Target, a SmpA/OmlA domain-containing lipoprotein from Paraburkholderia: MSRLRCYVPAACAMLAIGVTGCAARSPELLASRVSVGMSGQEVVQAIGQPDSEAQADGIRCFEYDFGRAVSQTRSVYFDAHQRVVEVDSEACDLSTMQRLAAH

Starting design, a 93-residue minibinder: SVDIDIRPRRDRDGLHIDIDVGRRPIQLSFRRSAYRRVGRQLARFLGAEDDYREDDDGRSIIRVRLRNDVDEDSRDVRIRYDRRDHRLVVEDR

Predicted starting complex, target first:
């Protein structure tokens, strides 16, 4: 019996956090940082590169995937002057791009 | 009577798909973070989400029903996306 040590169990239990952990990027953060009138470069600086993008009828759309569920997808539409004109809580959509092009 | 041309291209920035339906160009681009979702997102963008299927091998099969108002004679086109190769294969019945 040379010695006895008492370890304090660090039950930093943790962590059980949300599945996303402490991720800073979320649909709510995009909504707070992206505004109508921003350029594509400003959008990238604010929330990062899009996961995908679409271009049709002179309209560009950035798509962001914040999780595996479809409800975690957001889209940012740019007008012909490459400025944000609309942010939607859905993925990039051709009918929306057609509507914006007709404007 | 409507020609459909789908041209996938890969580079360091990702997978790019140029689609021409008649004379209407559509360009899609996917970064690696979106690769597992290419088939479903392509089907949704083209209005074919209800016809989207995946086989047991993780390959995506998309039947695209073209609703372009240019020509009423458009046909169902079957598009297969292979997640292993990140390639699109257009199969005309």
């Amino acid at each position: 019996m040379s010695r006895l040590r008492c370890y304090v169990p660090a039950a930093c239990a943790m962590l059980a956090i949300g599945v996303t952990g402490c991720a800073a990027r979320s649909p709510e953060l995009l909504a707070s940082r992206v505004s109508v009138g921003m350029s594509g470069q400003e959008v990238v600086q604010a929330i990062g590169q899009p996961d995908s993008e679409a271009q049709a009828d002179g309209i560009r759309c950035f798509e962001y995937d914040f999780g595996r569920a479809v409800s975690q997808t957001r889209s940012v539409y740019f007008d012909a002057h490459q400025r944000v004109v609309e942010v939607d809580s859905e993925a990039c959509d051709l009918s929306t791009m057609q509507r914006l092009a007709a404007h | 009577s409507v020609d459909i041309d789908i041209r996938p291209r890969r580079d360091r920035d990702g997978l790019h798909i140029d689609i021409d339906v008649g004379r209407r160009p559509i360009q899609l681009s996917f970064r690696r973070s979106a690769y597992r979702r290419v088939g479903r997102q392509l089907a949704r963008f083209l209005g074919a989400e209800d016809d989207y299927r995946e086989d047991d091998d993780g390959r995506s099969i998309i039947r695209v029903r073209l609703r372009n108002d240019v020509d009423e004679d458009s046909r169902d086109v079957r598009i297969r996306y292979d997640r292993r190769d990140h390639r699109l294969v257009v199969e005309d019945r």

The site on the target runs from Gln49 to Asp57, mostly along a strand, and takes in Glu63 to Arg68 and the stretch around Ala91 to Leu94. The binder's third strand pairs with that target strand, and a loop leads into its first helix, which lies against the site. All structures and binding effects here are computed, not measured. Every change is made to the binder, and each trial is compared with the parent, the best design so far.

Trial 1 is Arg24Pro+Arg37Glu. Arg24, on the binder's strand, forms a salt bridge with target Asp57 and touches Gln98. Arg37, on the helix, pairs with target Asp65 and hydrogen-bonds to Thr73. The predicted effect is to reduce binding sharply, leaving no reliable complex. Proline may disturb the strand and glutamate may repel Asp65, but the two effects cannot be separated.

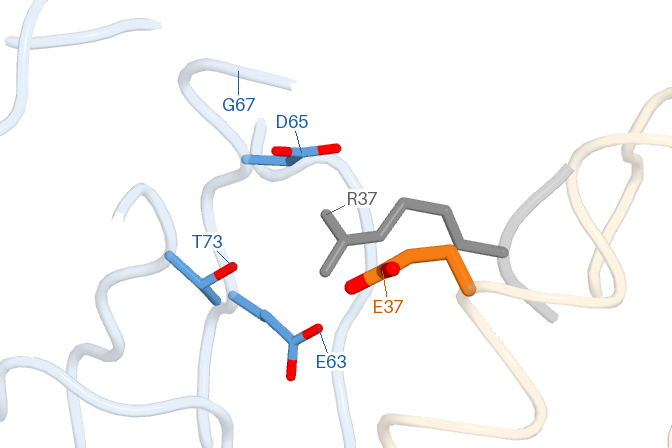
Arg37Glu overlaid on the parent's pose near target Asp65 and Thr73, with the old side chain gray, the new one orange and target residues blue. Each close-up shows one of several predicted models, with close polar atoms joined by dashes; the text goes by what most predictions agree on, which may be fewer bonds.

Trial 2 is Ile26Leu, at a strand position that only grazes target Gln55, Ala56 and Leu94. Compared with the parent, the variant shows essentially no change in predicted affinity. Leucine rests against Ala56, and the similar hydrophobic side chains seem interchangeable here. The parent keeps Ile26.

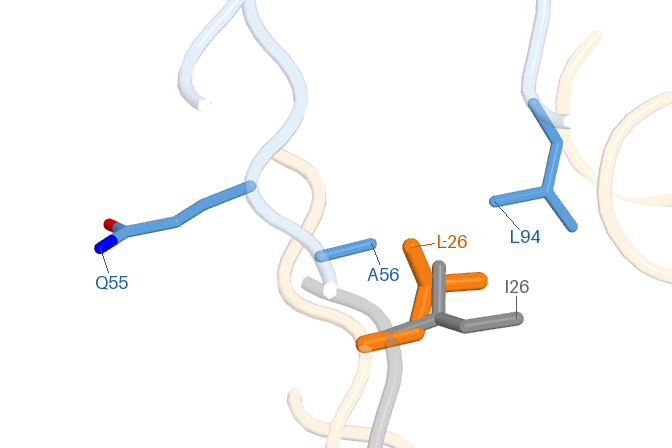
Ile26Leu beside target Gln55, Ala56 and Leu94.

Trial 3 is Arg24Val+Phe45Met. Arg24 contacts target Asp57 and Gln98, while Phe45, on the helix, lies against target Ala54, Leu94 and Met97. If both changes are introduced, binding is expected to improve, and this variant becomes the parent. Val24 touches target Asp57, and Met45 fits against target Ala54, Cys92, Asp93 and Leu94. Binder Ile26 now reaches Leu94, and binder Gln41 hydrogen-bonds to the Cys92 backbone. The fit may be closer, though this trial alone credits neither change.

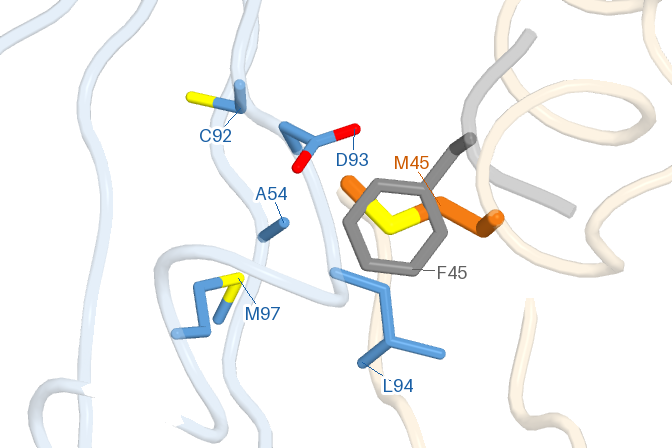
Phe45Met among target Ala54, Cys92, Asp93, Leu94 and Met97.

Trial 4 is Arg31Leu+Arg37Glu. Arg31, in the loop, touches target Gln49 and shares a backbone hydrogen bond with Asp51. Arg37 pairs with target Asp65 and, in this parent, bonds to the Gly67 backbone. With both in place, modelled binding is far weaker, and the binder's placement is uncertain. Glu37 is shared with trial 1, which suggests charge repulsion without isolating it.

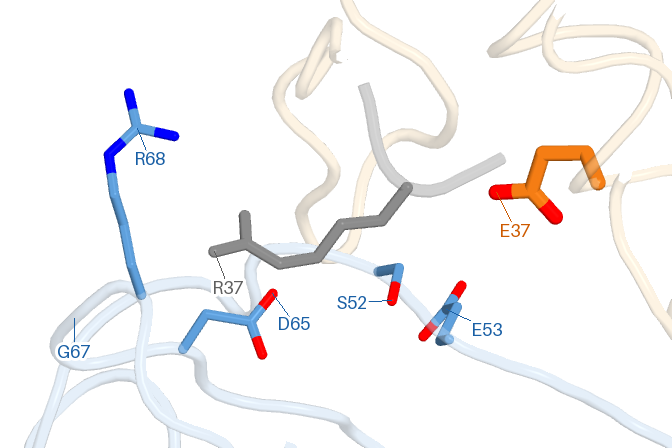
Arg37Glu overlaid on the parent's pose near target Asp65, Gly67 and Arg68.

Trial 5 is Arg36Val+Arg44Met, both on the helix. Arg36 sits near the like charge of target Arg68, and Arg44 leans on target Ala91. In the calculation, the pair appears to compromise binding severely. Val36 has no stable contact, and Met44 still touches Ala91. Binder Met45 gains target Met97, while binder Val24 leaves target Asp57. Removing positive charge near an acidic surface may outweigh any relief of repulsion, but neither change is tested alone.

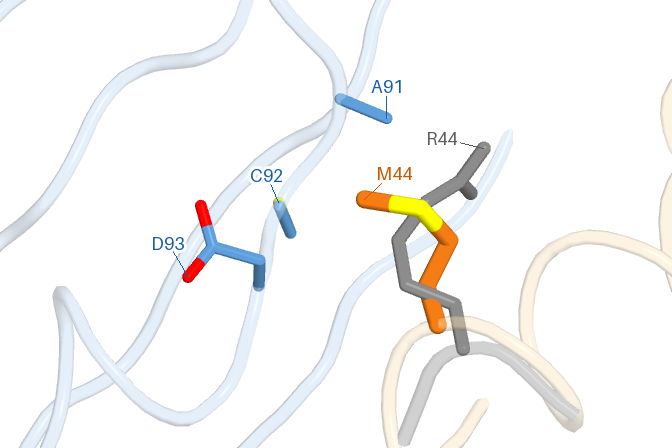
Arg44Met beside target Ala91, Cys92 and Asp93.

Trial 6 is Met45Phe, replacing the side chain that meets target Ala54, Cys92, Asp93 and Leu94. What this does is reduce predicted binding. Phenylalanine trades Asp93 for target Met97, binder Gln41 loses its bond to Cys92, and binder Arg44 comes off target Ala91. Since Val24 stays, this isolates a benefit of methionine, whose flexible chain probably lets the helix seat better than a ring does.

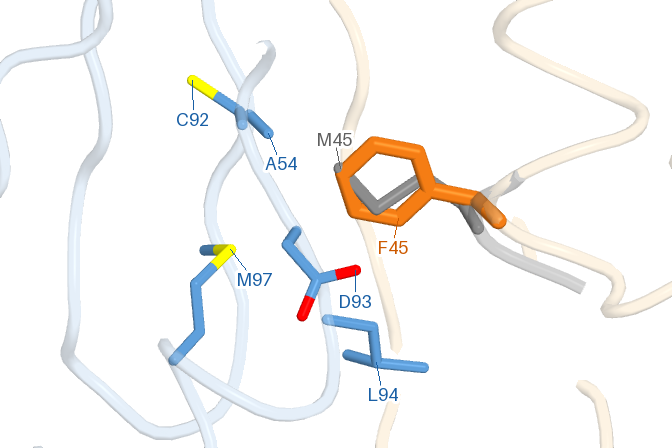
Met45Phe among target Ala54, Cys92, Asp93, Leu94 and Met97.

Trial 7 is Ala34Lys, early in the helix, where alanine sits against target Asp51. Relative to the parent, the variant shows a loss of computed affinity. Lysine touches Asp51 without forming a salt bridge. Binder Ser33 and Gln41 lose their hydrogen bonds to target Asp51 and Cys92, and binder Arg37 loses its packing against target Asp65. The extra bulk likely shifts the helix, despite the complementary charge.

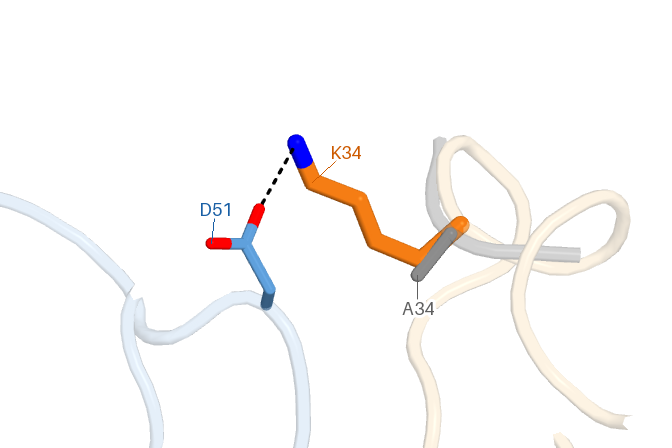
Ala34Lys beside target Asp51, with the parent overlaid on the variant's pose.

Trial 8 is Leu28Phe, at a strand residue resting on target Ala54. If it is introduced, binding is predicted to weaken greatly. The ring still meets Ala54, but binder Val24 leaves target Asp57 and binder Gln41 loses its bond to target Cys92. A larger, stiffer side chain may wedge the surfaces apart.

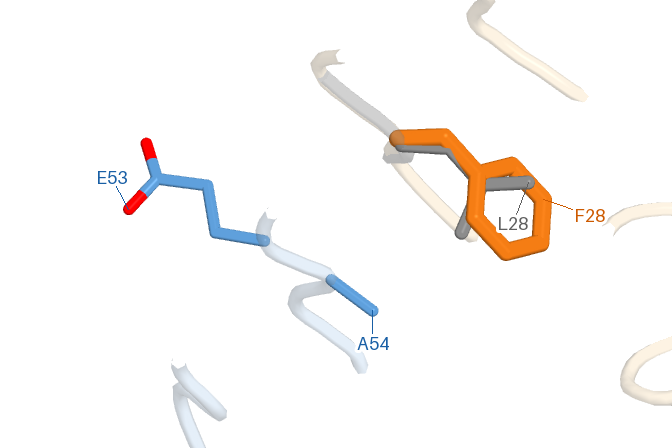
Leu28Phe beside target Glu53 and Ala54.

Trial 9 is Arg37Ser. The arginine lies along target Asp65, forms a salt bridge with it and bonds to the Gly67 backbone. With serine in place, computed binding is weaker than the parent's. Serine hardly reaches Asp65, and the bond from binder Gln41 to target Cys92 also goes. Arginine's length and positive charge both seem useful, consistent with the Glu37 variants.

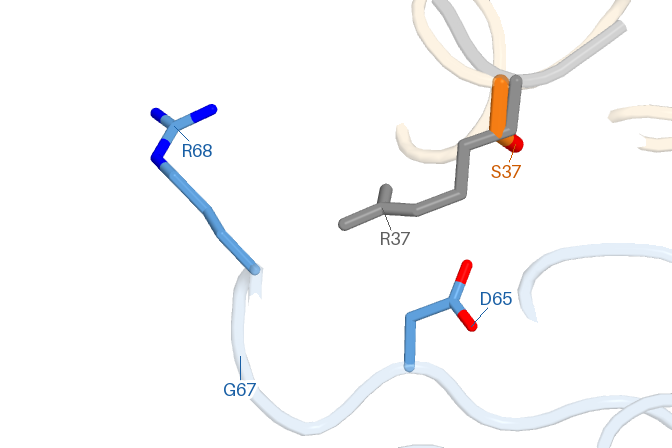
Arg37Ser near target Asp65, Gly67 and Arg68.

Trial 10 is Met45Tyr, again at the contact with target Ala54 and Cys92 to Leu94. The change appears to compromise modelled binding. Tyrosine keeps only Ala54, and binder Gln41 and Arg44 lose their links to target Cys92 and Ala91, just as with phenylalanine. An aromatic ring seems to fit this spot less well than methionine.

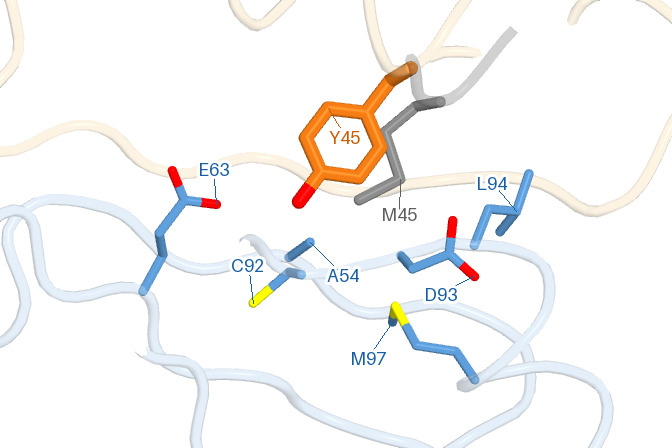
Met45Tyr among target Ala54, Cys92, Asp93 and Leu94.

Trial 11 is Gln27Asp+Ser33Pro. Gln27 pairs backbone to backbone with target Gln55, and Ser33, near the start of the helix, hydrogen-bonds to target Asp51. Together the changes reduce predicted binding drastically, and no dependable arrangement emerges. Proline cannot donate serine's hydrogen bond, and aspartate is a poor strand former that adds negative charge near an acidic site. Either could be responsible.

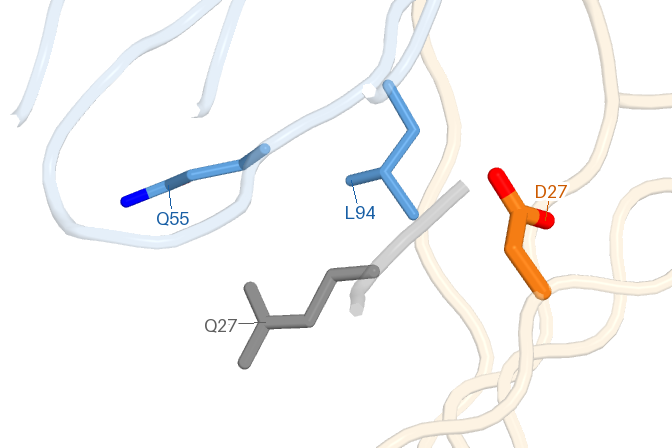
Gln27Asp overlaid on the parent's pose near target Gln55 and Leu94.

Trial 12 is Val24Tyr+Gln27Leu, at strand positions that touch target Asp57 and pair with target Gln55, respectively. Compared with the parent, this binder shows a large loss of predicted affinity. Its position is too uncertain for contacts to explain why. Tyrosine's bulk and the loss of a polar side chain at binder position 27 are both candidates.

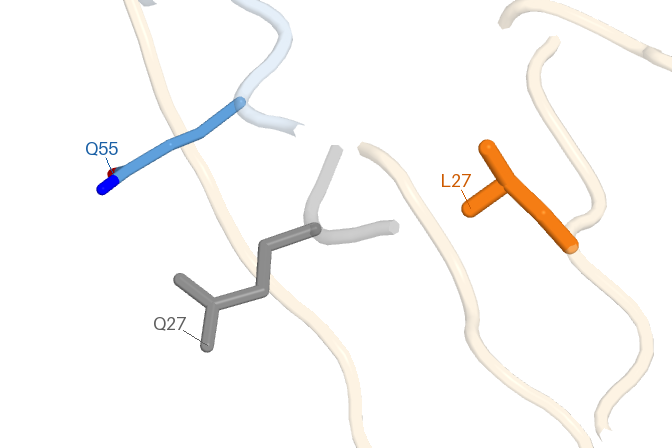
Gln27Leu overlaid on the parent's pose beside target Gln55.

Trial 13 is Gln41Met, at the helix residue that hydrogen-bonds to target Glu63 and the Cys92 backbone. If methionine is introduced, binding is expected to improve, and the change is carried forward. Met41 settles against target Ser52 and Ala54, while binder Arg44 gains a salt bridge with Glu63. Nonpolar packing and the new charge pair apparently more than repay the lost hydrogen bonds.

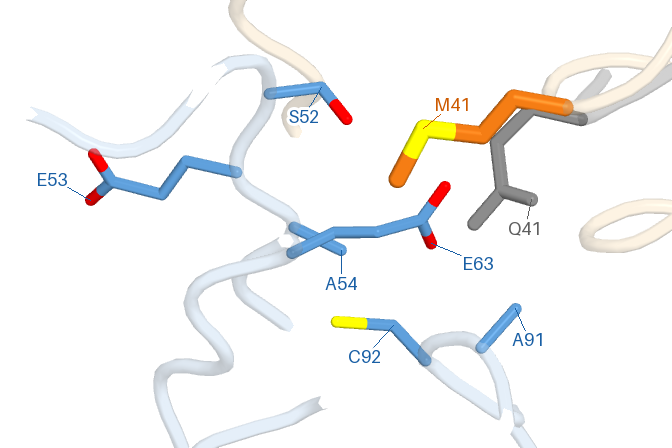
Gln41Met among target Ser52, Ala54, Glu63 and Cys92.

Trial 14 is Ser33Tyr, replacing the hydrogen-bond partner of target Asp51. With tyrosine in place, predicted binding is far weaker than the parent's. Tyr33 finds no lasting contact, and binder Arg37 loses its bond to the backbone of target Gly67. Tyrosine has a hydroxyl too, but probably holds it too far out to stand in for serine.

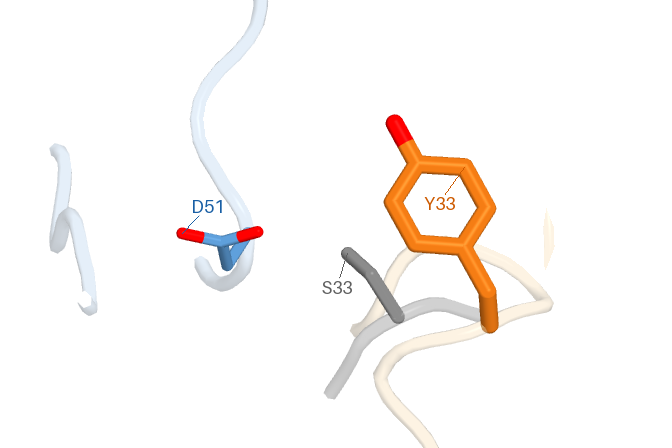
Ser33Tyr beside target Asp51.

Trial 15 is Phe30His, at the end of the strand, where the ring lies against target Ser52. By the computation, it appears to compromise binding badly, and the complex can no longer be placed with confidence. The smaller, more polar histidine may pack poorly against the target or within the binder itself.

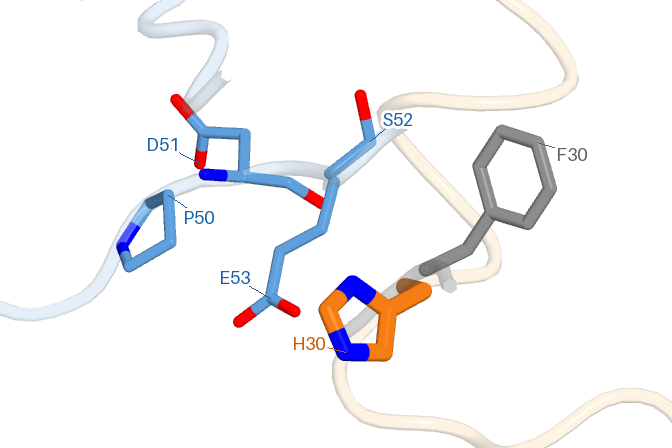
Phe30His near target Pro50, Asp51, Ser52 and Glu53.

Trial 16 is Gln27Arg, at the backbone pairing with target Gln55. Its effect is to boost predicted binding, and it is kept. The pairing persists and binder Val24 leaves target Asp57, so the contacts do not explain the gain. Longer-range attraction to the acidic site is one possibility.

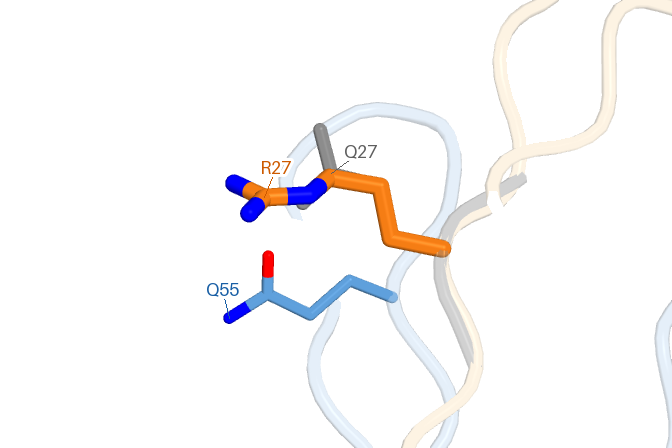
Gln27Arg beside target Gln55.

The best design overall is this variant, Arg24Val+Gln27Arg+Gln41Met+Phe45Met, predicted to bind far better than the start and modelled with a confident interface: SVDIDIRPRRDRDGLHIDIDVGRVPIRLSFRRSAYRRVGRMLARMLGAEDDYREDDDGRSIIRVRLRNDVDEDSRDVRIRYDRRDHRLVVEDR

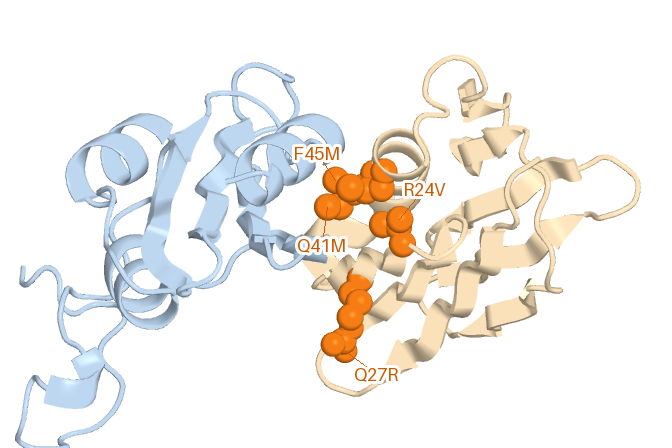
The final complex, with the target pale blue, the binder pale orange and the side chains that differ from the start as orange spheres.

The predictions favor a binder that pairs its backbone with the target's strand, through binder positions 27, 29 and 31 opposite target Gln55, Glu53 and Asp51. Along that edge they favor arginine at 27, leucine at 28 against target Ala54, and phenylalanine at 30 against target Ser52. Position 26 accepts isoleucine or leucine in the starting design, and the separate contribution of Val24 remains unresolved.

On the binder's helix, they favor small residues beside target Asp51, with serine at 33 to make the hydrogen bond and alanine at 34 to leave room. Flexible methionines at 41 and 45 pack around target Ala54, and arginines at 37 and 44 pair with target Asp65 and Glu63.

The single changes argue against aromatic rings at binder positions 28 and 45, bulk at 33 and 34, histidine at 30 and a short side chain at 37. Acidic residues at 27 and 37, prolines at 24 and 33, Tyr24, Leu27, Leu31 and removal of Arg36 and Arg44 also look best avoided, though that evidence comes only from paired changes.